The target is a NIPSNAP domain-containing protein from Betaproteobacteria, and the chain used here may be a single domain of it. The binding site is a helical surface, together with neighbouring strand and loop residues.

Target sequence: MQVFVGIWRPTEQWLALSRPARTAYLSKLSAATRLRLGVKAESIAWAENINPESTERTQFFCVWRFPTEAMGEQYLAVLAEHQWNDYFETESFYGAPKTPFDVMTKHVML

Starting minibinder, 69 residues: SSLSPEELLEKKADKILEAKGVPPEEAKRIKENALEMLEDYQEEEGEGGDPEAEIQAILNILEVATPPA

Computed backbone of the complex, before any changes:
Amino acid sequence: MQVFVGIWRPTEQWLALSRPARTAYLSKLSAATRLRLGVKAESIAWAENINPESTERTQFFCVWRFPTEAMGEQYLAVLAEHQWNDYFETESFYGAPKTPFDVMTKHVML
Amino acid sequence: SSLSPEELLEKKADKILEAKGVPPEEAKRIKENALEMLEDYQEEEGEGGDPEAEIQAILNILEVATPPA
Repeated sequence: MQVFVGIWRPTEQWLALSRPARTAYLSKLSAATRLRLGVKAESIAWAENINPESTERTQFFCVWRFPTEAMGEQYLAVLAEHQWNDYFETESFYGAPKTPFDVMTKHVML
Repeated sequence: SSLSPEELLEKKADKILEAKGVPPEEAKRIKENALEMLEDYQEEEGEGGDPEAEIQAILNILEVATPPA
């Protein structure tokens, strides 16, 4: 199992697209994501960043849960195949879920 | 189909939203946004558009972008 967090903001290239062109792109990406990942990939949450310390530019983020690490790799491949990074500046974070105690123990033993 | 493009989009969107357990107020807002996306398509493509393809494009996004409740 893998938890995936993606954070992004639109680029000038995205903002230059017409609204129908943006819809067409998102539709194509959505269909490809569904086809590649199937129904077992769980989209947990999507949000707009409202933290005043980082709102100088609009940012969005999402959380996924993938049954396998391989499915997370497939998601990144779909994004790359559709030139996601031409339209969005993105950071992503992913790993196997751990208990809070395991994470705190790791910090003690670093 | 005898339904207008707007009616068809709402009908199909309702099926997706109901299956995902989306609350009524959120479902209303989602449908309003979907109808705006359809209007943008129709304005851009005019008489040369394919309403069924435009509706399907919007529904593809809705299906992926709406987590189960």

The structures described here are computed, and the effect of each swap is judged from the predicted interface rather than measured. At the outset, helix 2 of the binder covers one end of the site: E36 and D40 form salt bridges with target R19, while M37, Y41 and E44 lie over target P20 and T23. On helix 3, I61 rests against target T23, L26 and S27, and both N60 and the backbone of A57 hydrogen-bond to that serine. Farther along, binder E63 pairs with target R34, V64 meets target S30, and P67 lies against target S43. Each variant is built on, and compared with, the best design so far, called the template.

The first variant, A57H on helix 3, ranks worse than the starting design. Histidine lies against target S27 but no longer makes alanine's backbone hydrogen bond to it. The larger ring may prevent the close approach that this bond requires.

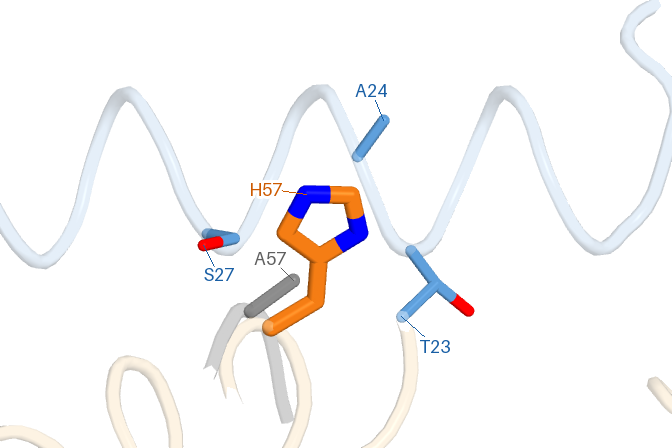
Binder swap A57H beside target T23, A24 and S27, with the old side chain gray, the new one orange and target residues blue. Throughout, dashed lines are the polar contacts of just the one model drawn; the text goes by what most predictions agree on, which may be fewer bonds.

S1N/P67Y leaves the ranking about where it was. Neither serine nor asparagine at the binder's N terminus engages the target steadily. In the C-terminal loop, tyrosine gives up proline's contact with target S43, which suggests that this contact contributes little. The template is kept.

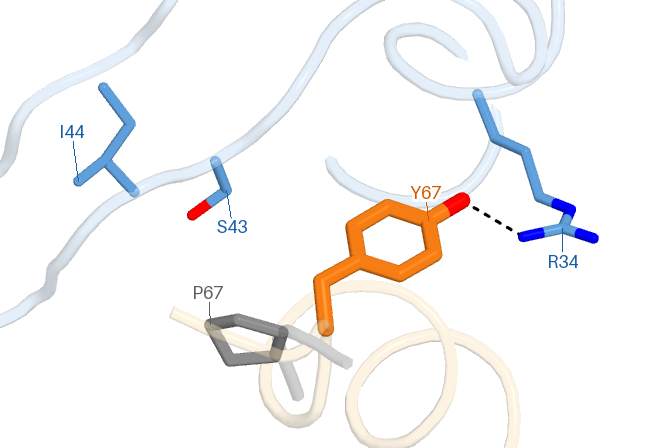
Binder swap P67Y with target R34, S43 and I44.

With I58L, predicted affinity is essentially unchanged, and the swap is not retained. Either isomer only grazes target T23 from helix 3. Elsewhere, binder E45 and E54 gain contacts with target P20 and T23, respectively, while E36 loses its salt bridge, M37 leaves target T23 and D40 leaves target P20. These shifts may offset one another.

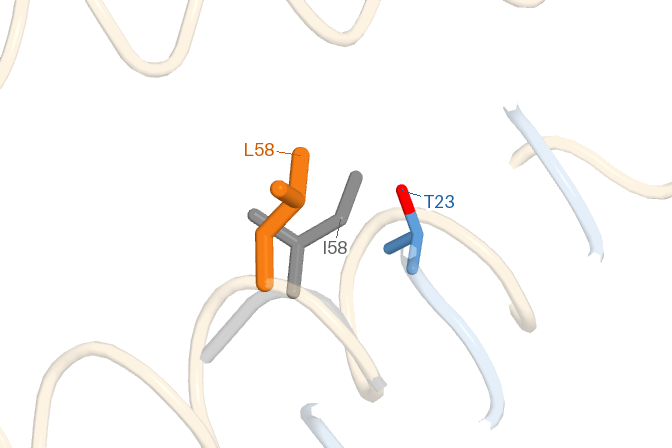
Binder swap I58L next to target T23.

I61N produces a large predicted loss. Isoleucine sits in the middle of the helix 3 face, against target T23, L26 and S27, whereas the asparagine variant cannot be placed reliably on the target. A polar amide is probably a poor substitute where a hydrocarbon side chain covers a leucine, since it must shed water without an obvious hydrogen-bonding partner.

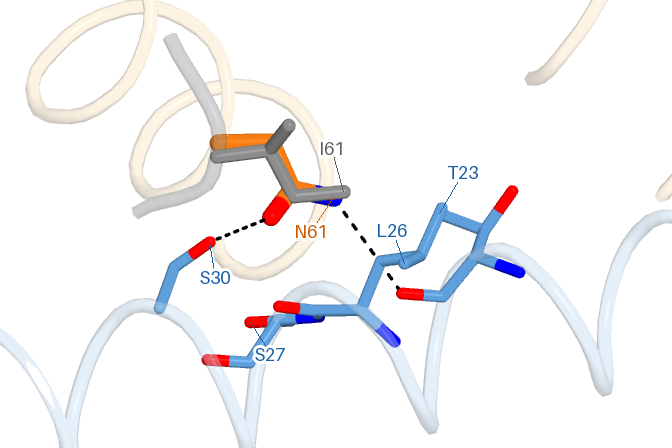
Binder swap I61N with target T23, L26, S27 and S30.

On helix 2, Y41W ranks level with the template and is set aside. The indole keeps tyrosine's contacts with target P20 and T23 and extends to A24, while binder D40 slips away from target P20. A broader ring thus reaches more of the target without an evident net benefit.

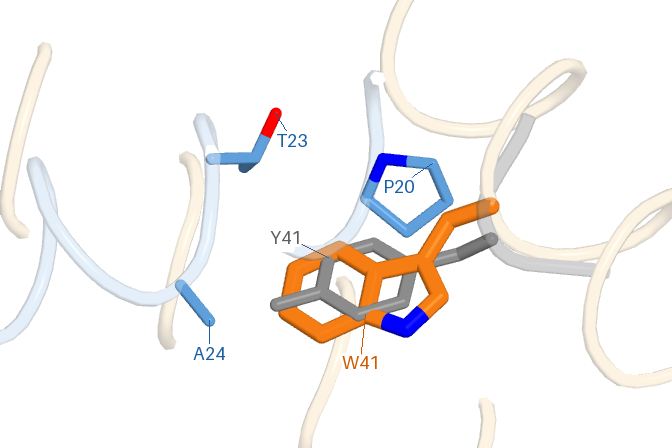
Binder swap Y41W beside target P20, T23 and A24.

Y41F is predicted to bind far more tightly and becomes the template. Phenylalanine touches the same target residues as tyrosine, P20 and T23, so its contacts alone do not explain the gain. One plausible reading is that this patch prefers a wholly nonpolar ring, without tyrosine's hydroxyl or tryptophan's extra bulk and ring NH.

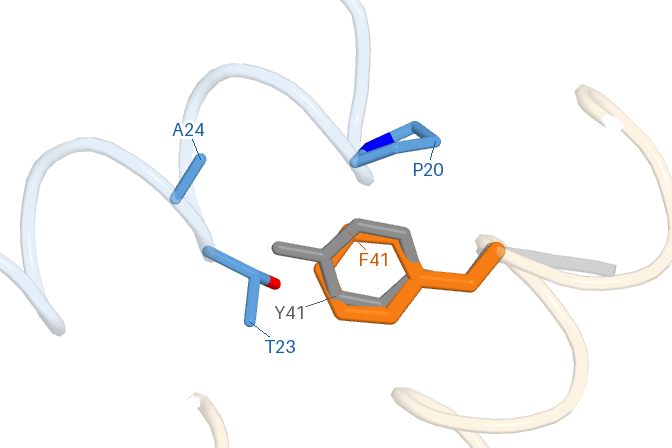
Binder swap Y41F beside target P20, T23 and A24.

Against this new template, N60T/V64M makes no appreciable difference and is not carried forward. Threonine touches target A31 but lacks asparagine's hydrogen bond to target S27. Binder V64 now contacts both S30 and W64 of the target, of which methionine keeps only S30. The contacts do not show why these losses are tolerated.

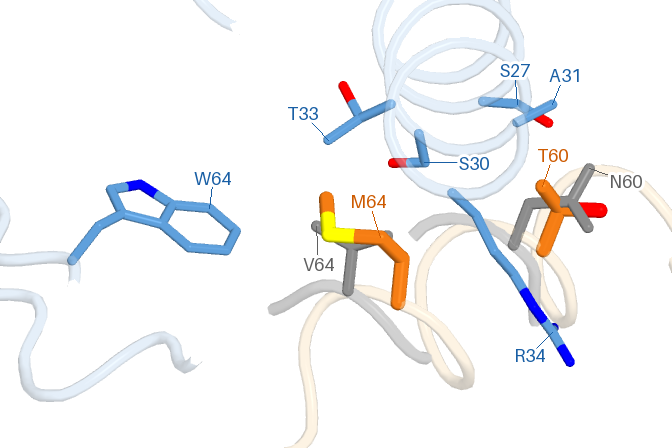
Binder swaps N60T/V64M with target S27, S30, A31, T33, R34 and W64.

P67T is also neutral in the ranking, so proline stays. In the template it lies against target S43 and I44, while threonine retains only I44. Together with the earlier tyrosine, this suggests a permissive loop position at the edge of the interface.

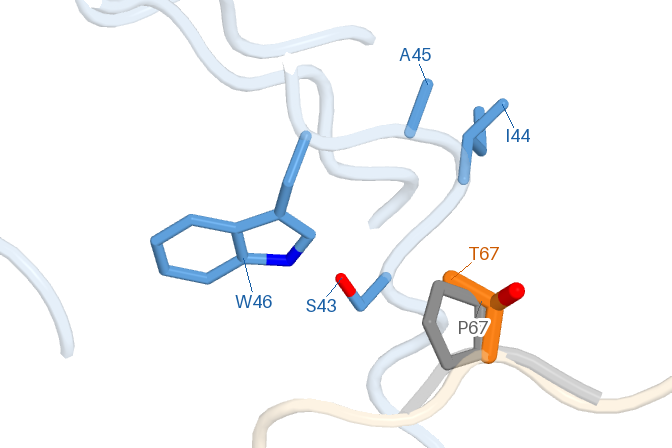
Binder swap P67T with target S43, I44, A45 and W46.

With V64E, the modelled interface deteriorates. Glutamate keeps the contact with target S30, reaches T33 and forms a salt bridge with R34, but it loses valine's contact with target W64. The new ion pair apparently does not repay the cost of putting a charge where a nonpolar group met an aromatic ring.

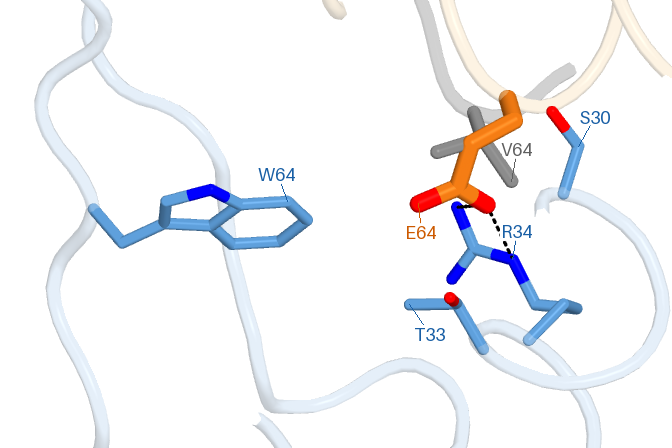
Binder swap V64E among target S30, T33, R34 and W64.

V64I increases predicted affinity and joins Y41F in the template. Isoleucine preserves the contacts with target S30 and W64 and adds T33 and R34. Its additional carbon probably fills this part of the site more completely, reaching the same new neighbours as glutamate while remaining nonpolar.

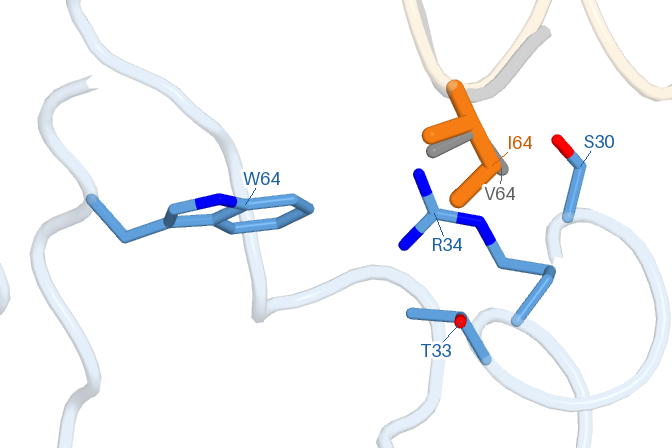
Binder swap V64I among target S30, T33, R34 and W64.

D40I/A57E ranks far worse. On helix 2, isoleucine still touches target R19 but loses aspartate's salt bridge to it and the contact with target P20; binder E36 loses its bridge to that arginine as well. Glutamate at position 57 keeps the backbone hydrogen bond to target S27 and lies against A24 and S27. Leaving the arginine without its acidic partners is a likely cause, although the two swaps are not tested separately.

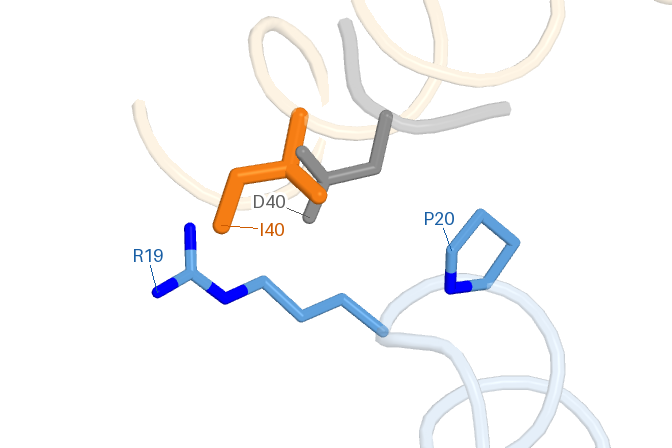
Binder swap D40I beside target R19 and P20.

The modelled interface improves with S2N/I64L, and both swaps are carried forward. Binder position 2 has no persistent target contact before or after. Leucine meets the same target residues as isoleucine: S30, T33, R34 and W64. Elsewhere, K20 on binder helix 1 gains a salt bridge with target E42, although binder E63 also comes near that like charge. Leucine's different branching may let the binder settle slightly differently, but the gain cannot be assigned to either swap alone.

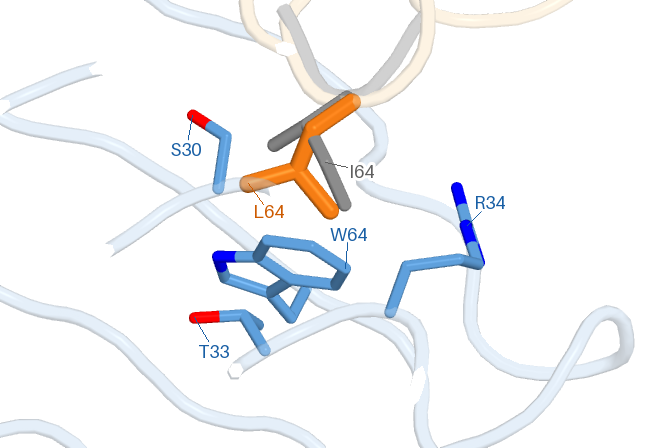
Binder swap I64L among target S30, T33, R34 and W64.

E63R, a charge reversal on helix 3, is predicted to bind far more weakly. Glutamate lies against target R34 and forms a salt bridge with it, whereas arginine hardly reaches it. The bridge from binder K20 to target E42 also disappears, as does the contact between binder L64 and target W64. Repulsion between the arginines plausibly loosens this whole end of the interface.

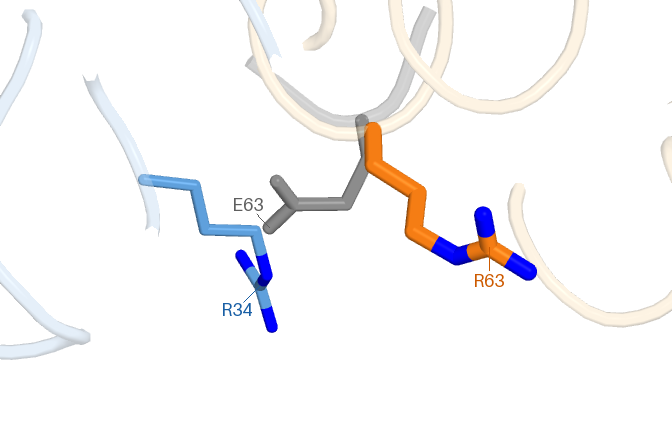
Binder swap E63R next to target R34.

For A57Y/I61R, predicted affinity decreases sharply. No dependable binding arrangement emerges, so the new contacts cannot be described. In the template, alanine approaches target S27 closely and isoleucine covers target T23, L26 and S27. A bulky ring and a long charged side chain could each disturb that fit, in keeping with A57H and I61N.

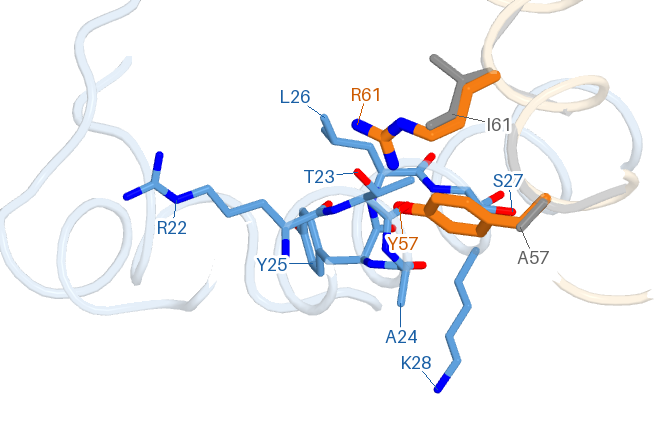
Binder swaps A57Y/I61R, laid onto the template's pose, with target R22, T23, A24, Y25, L26, S27 and K28.

N60S ranks about the same as the template, which keeps its asparagine. That residue hydrogen-bonds to target S27 and touches A31, while the shorter serine only skims target S27, S30 and A31. The backbone hydrogen bond from binder A57 is lost too. These bonds therefore seem dispensable here, and the earlier penalty for A57H may owe more to bulk than to the missing bond.

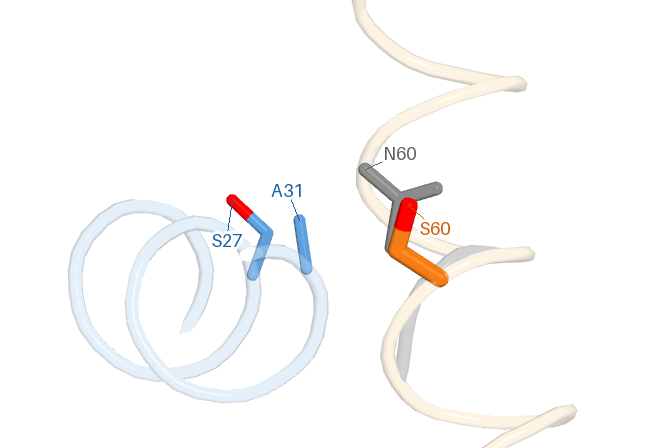
Binder swap N60S beside target S27 and A31.

I58P/L64F brings a predicted loss. Proline gives up a marginal contact with target T23 and, lacking a backbone NH, may distort helix 3. Phenylalanine retains target S30, T33 and W64 but loses R34, and binder K20 no longer sits near that arginine's like charge. Either helix strain or a poorly fitting ring could account for the result.

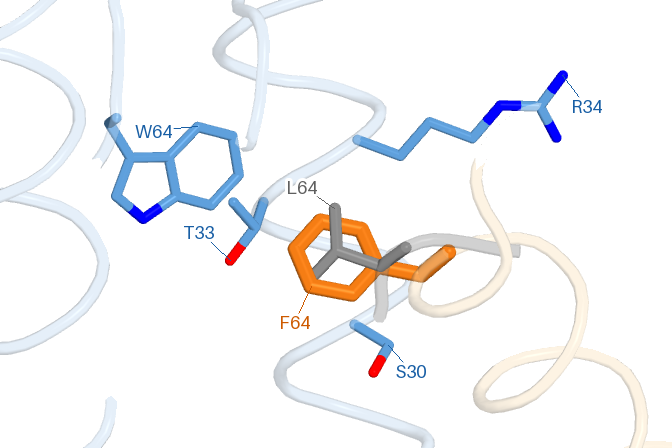
Binder swap L64F among target S30, T33, R34 and W64.

With F41W/A65V, the modelled interface deteriorates greatly. Tryptophan again adds target A24 to P20 and T23. Just beyond helix 3, where alanine only brushes target W46, valine rests against it and makes backbone hydrogen bonds to target S43 and W46. However, binder I61 loses target T23, and both K20 and E63 part from target E42, breaking the lysine's salt bridge. Since tryptophan earlier only matched tyrosine, removing phenylalanine may explain much of the loss, but valine's share is unknown.

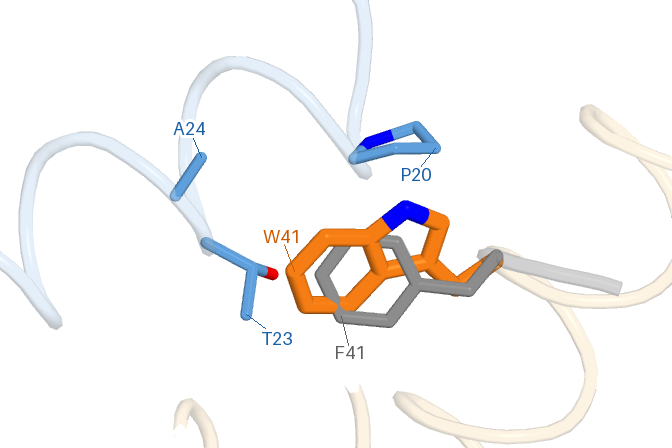
Binder swap F41W beside target P20, T23 and A24.

E44Q/P68H has no clear effect on predicted affinity and is not adopted. On helix 2, glutamine lies against target P20 just as glutamate does, suggesting that this contact needs no charge. In the binder's tail, histidine only grazes target E42, against which proline rests.

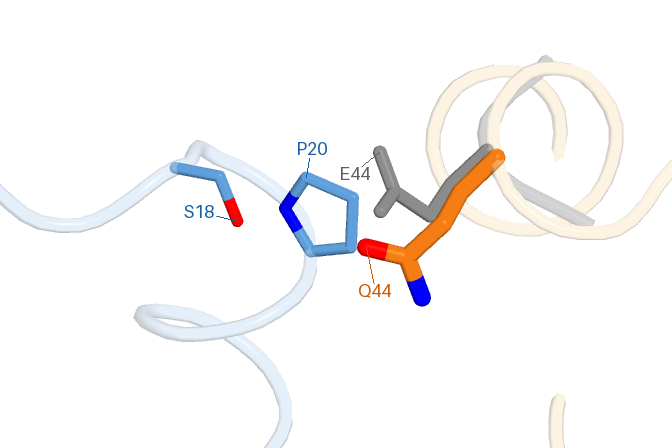
Binder swap E44Q beside target S18 and P20.

The best design overall carries S2N/Y41F/V64L relative to the start. It ranks far better than the starting design, and its interface is predicted with confidence.

Final sequence: SNLSPEELLEKKADKILEAKGVPPEEAKRIKENALEMLEDFQEEEGEGGDPEAEIQAILNILELATPPA

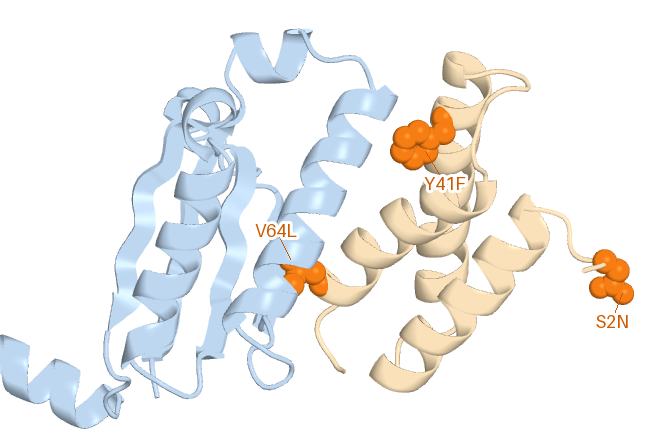
The whole final complex, with the target pale blue, the binder pale orange and the side chains that differ from the start as orange spheres.

For this target, the predictions favor a nonpolar middle flanked by complementary charges. Binder position 41 does best with phenylalanine over target P20 and T23, and position 61 with isoleucine against target T23, L26 and S27. Position 64 favors a branched aliphatic side chain, leucine or isoleucine, that spans target S30, T33, R34 and W64. At one end, acidic residues at binder positions 36 and 40 pair with target R19. At the other, binder E63 pairs with target R34, and K20 with target E42. Binder positions 44, 60, 67 and 68 appear more tolerant, though none of the swaps tried there brings a predicted gain.

The predictions disfavor a polar residue at binder position 61, a negative charge at 64, a positive charge at 63, and tyrosine or tryptophan in place of F41. They also point to keeping position 57 small and, less certainly because the evidence comes from paired swaps, to preserving the acid at 40 and avoiding proline within helix 3. Added contacts do not by themselves raise predicted affinity; the favored side chains suit their patch of the target while leaving the surrounding packing and salt bridges intact.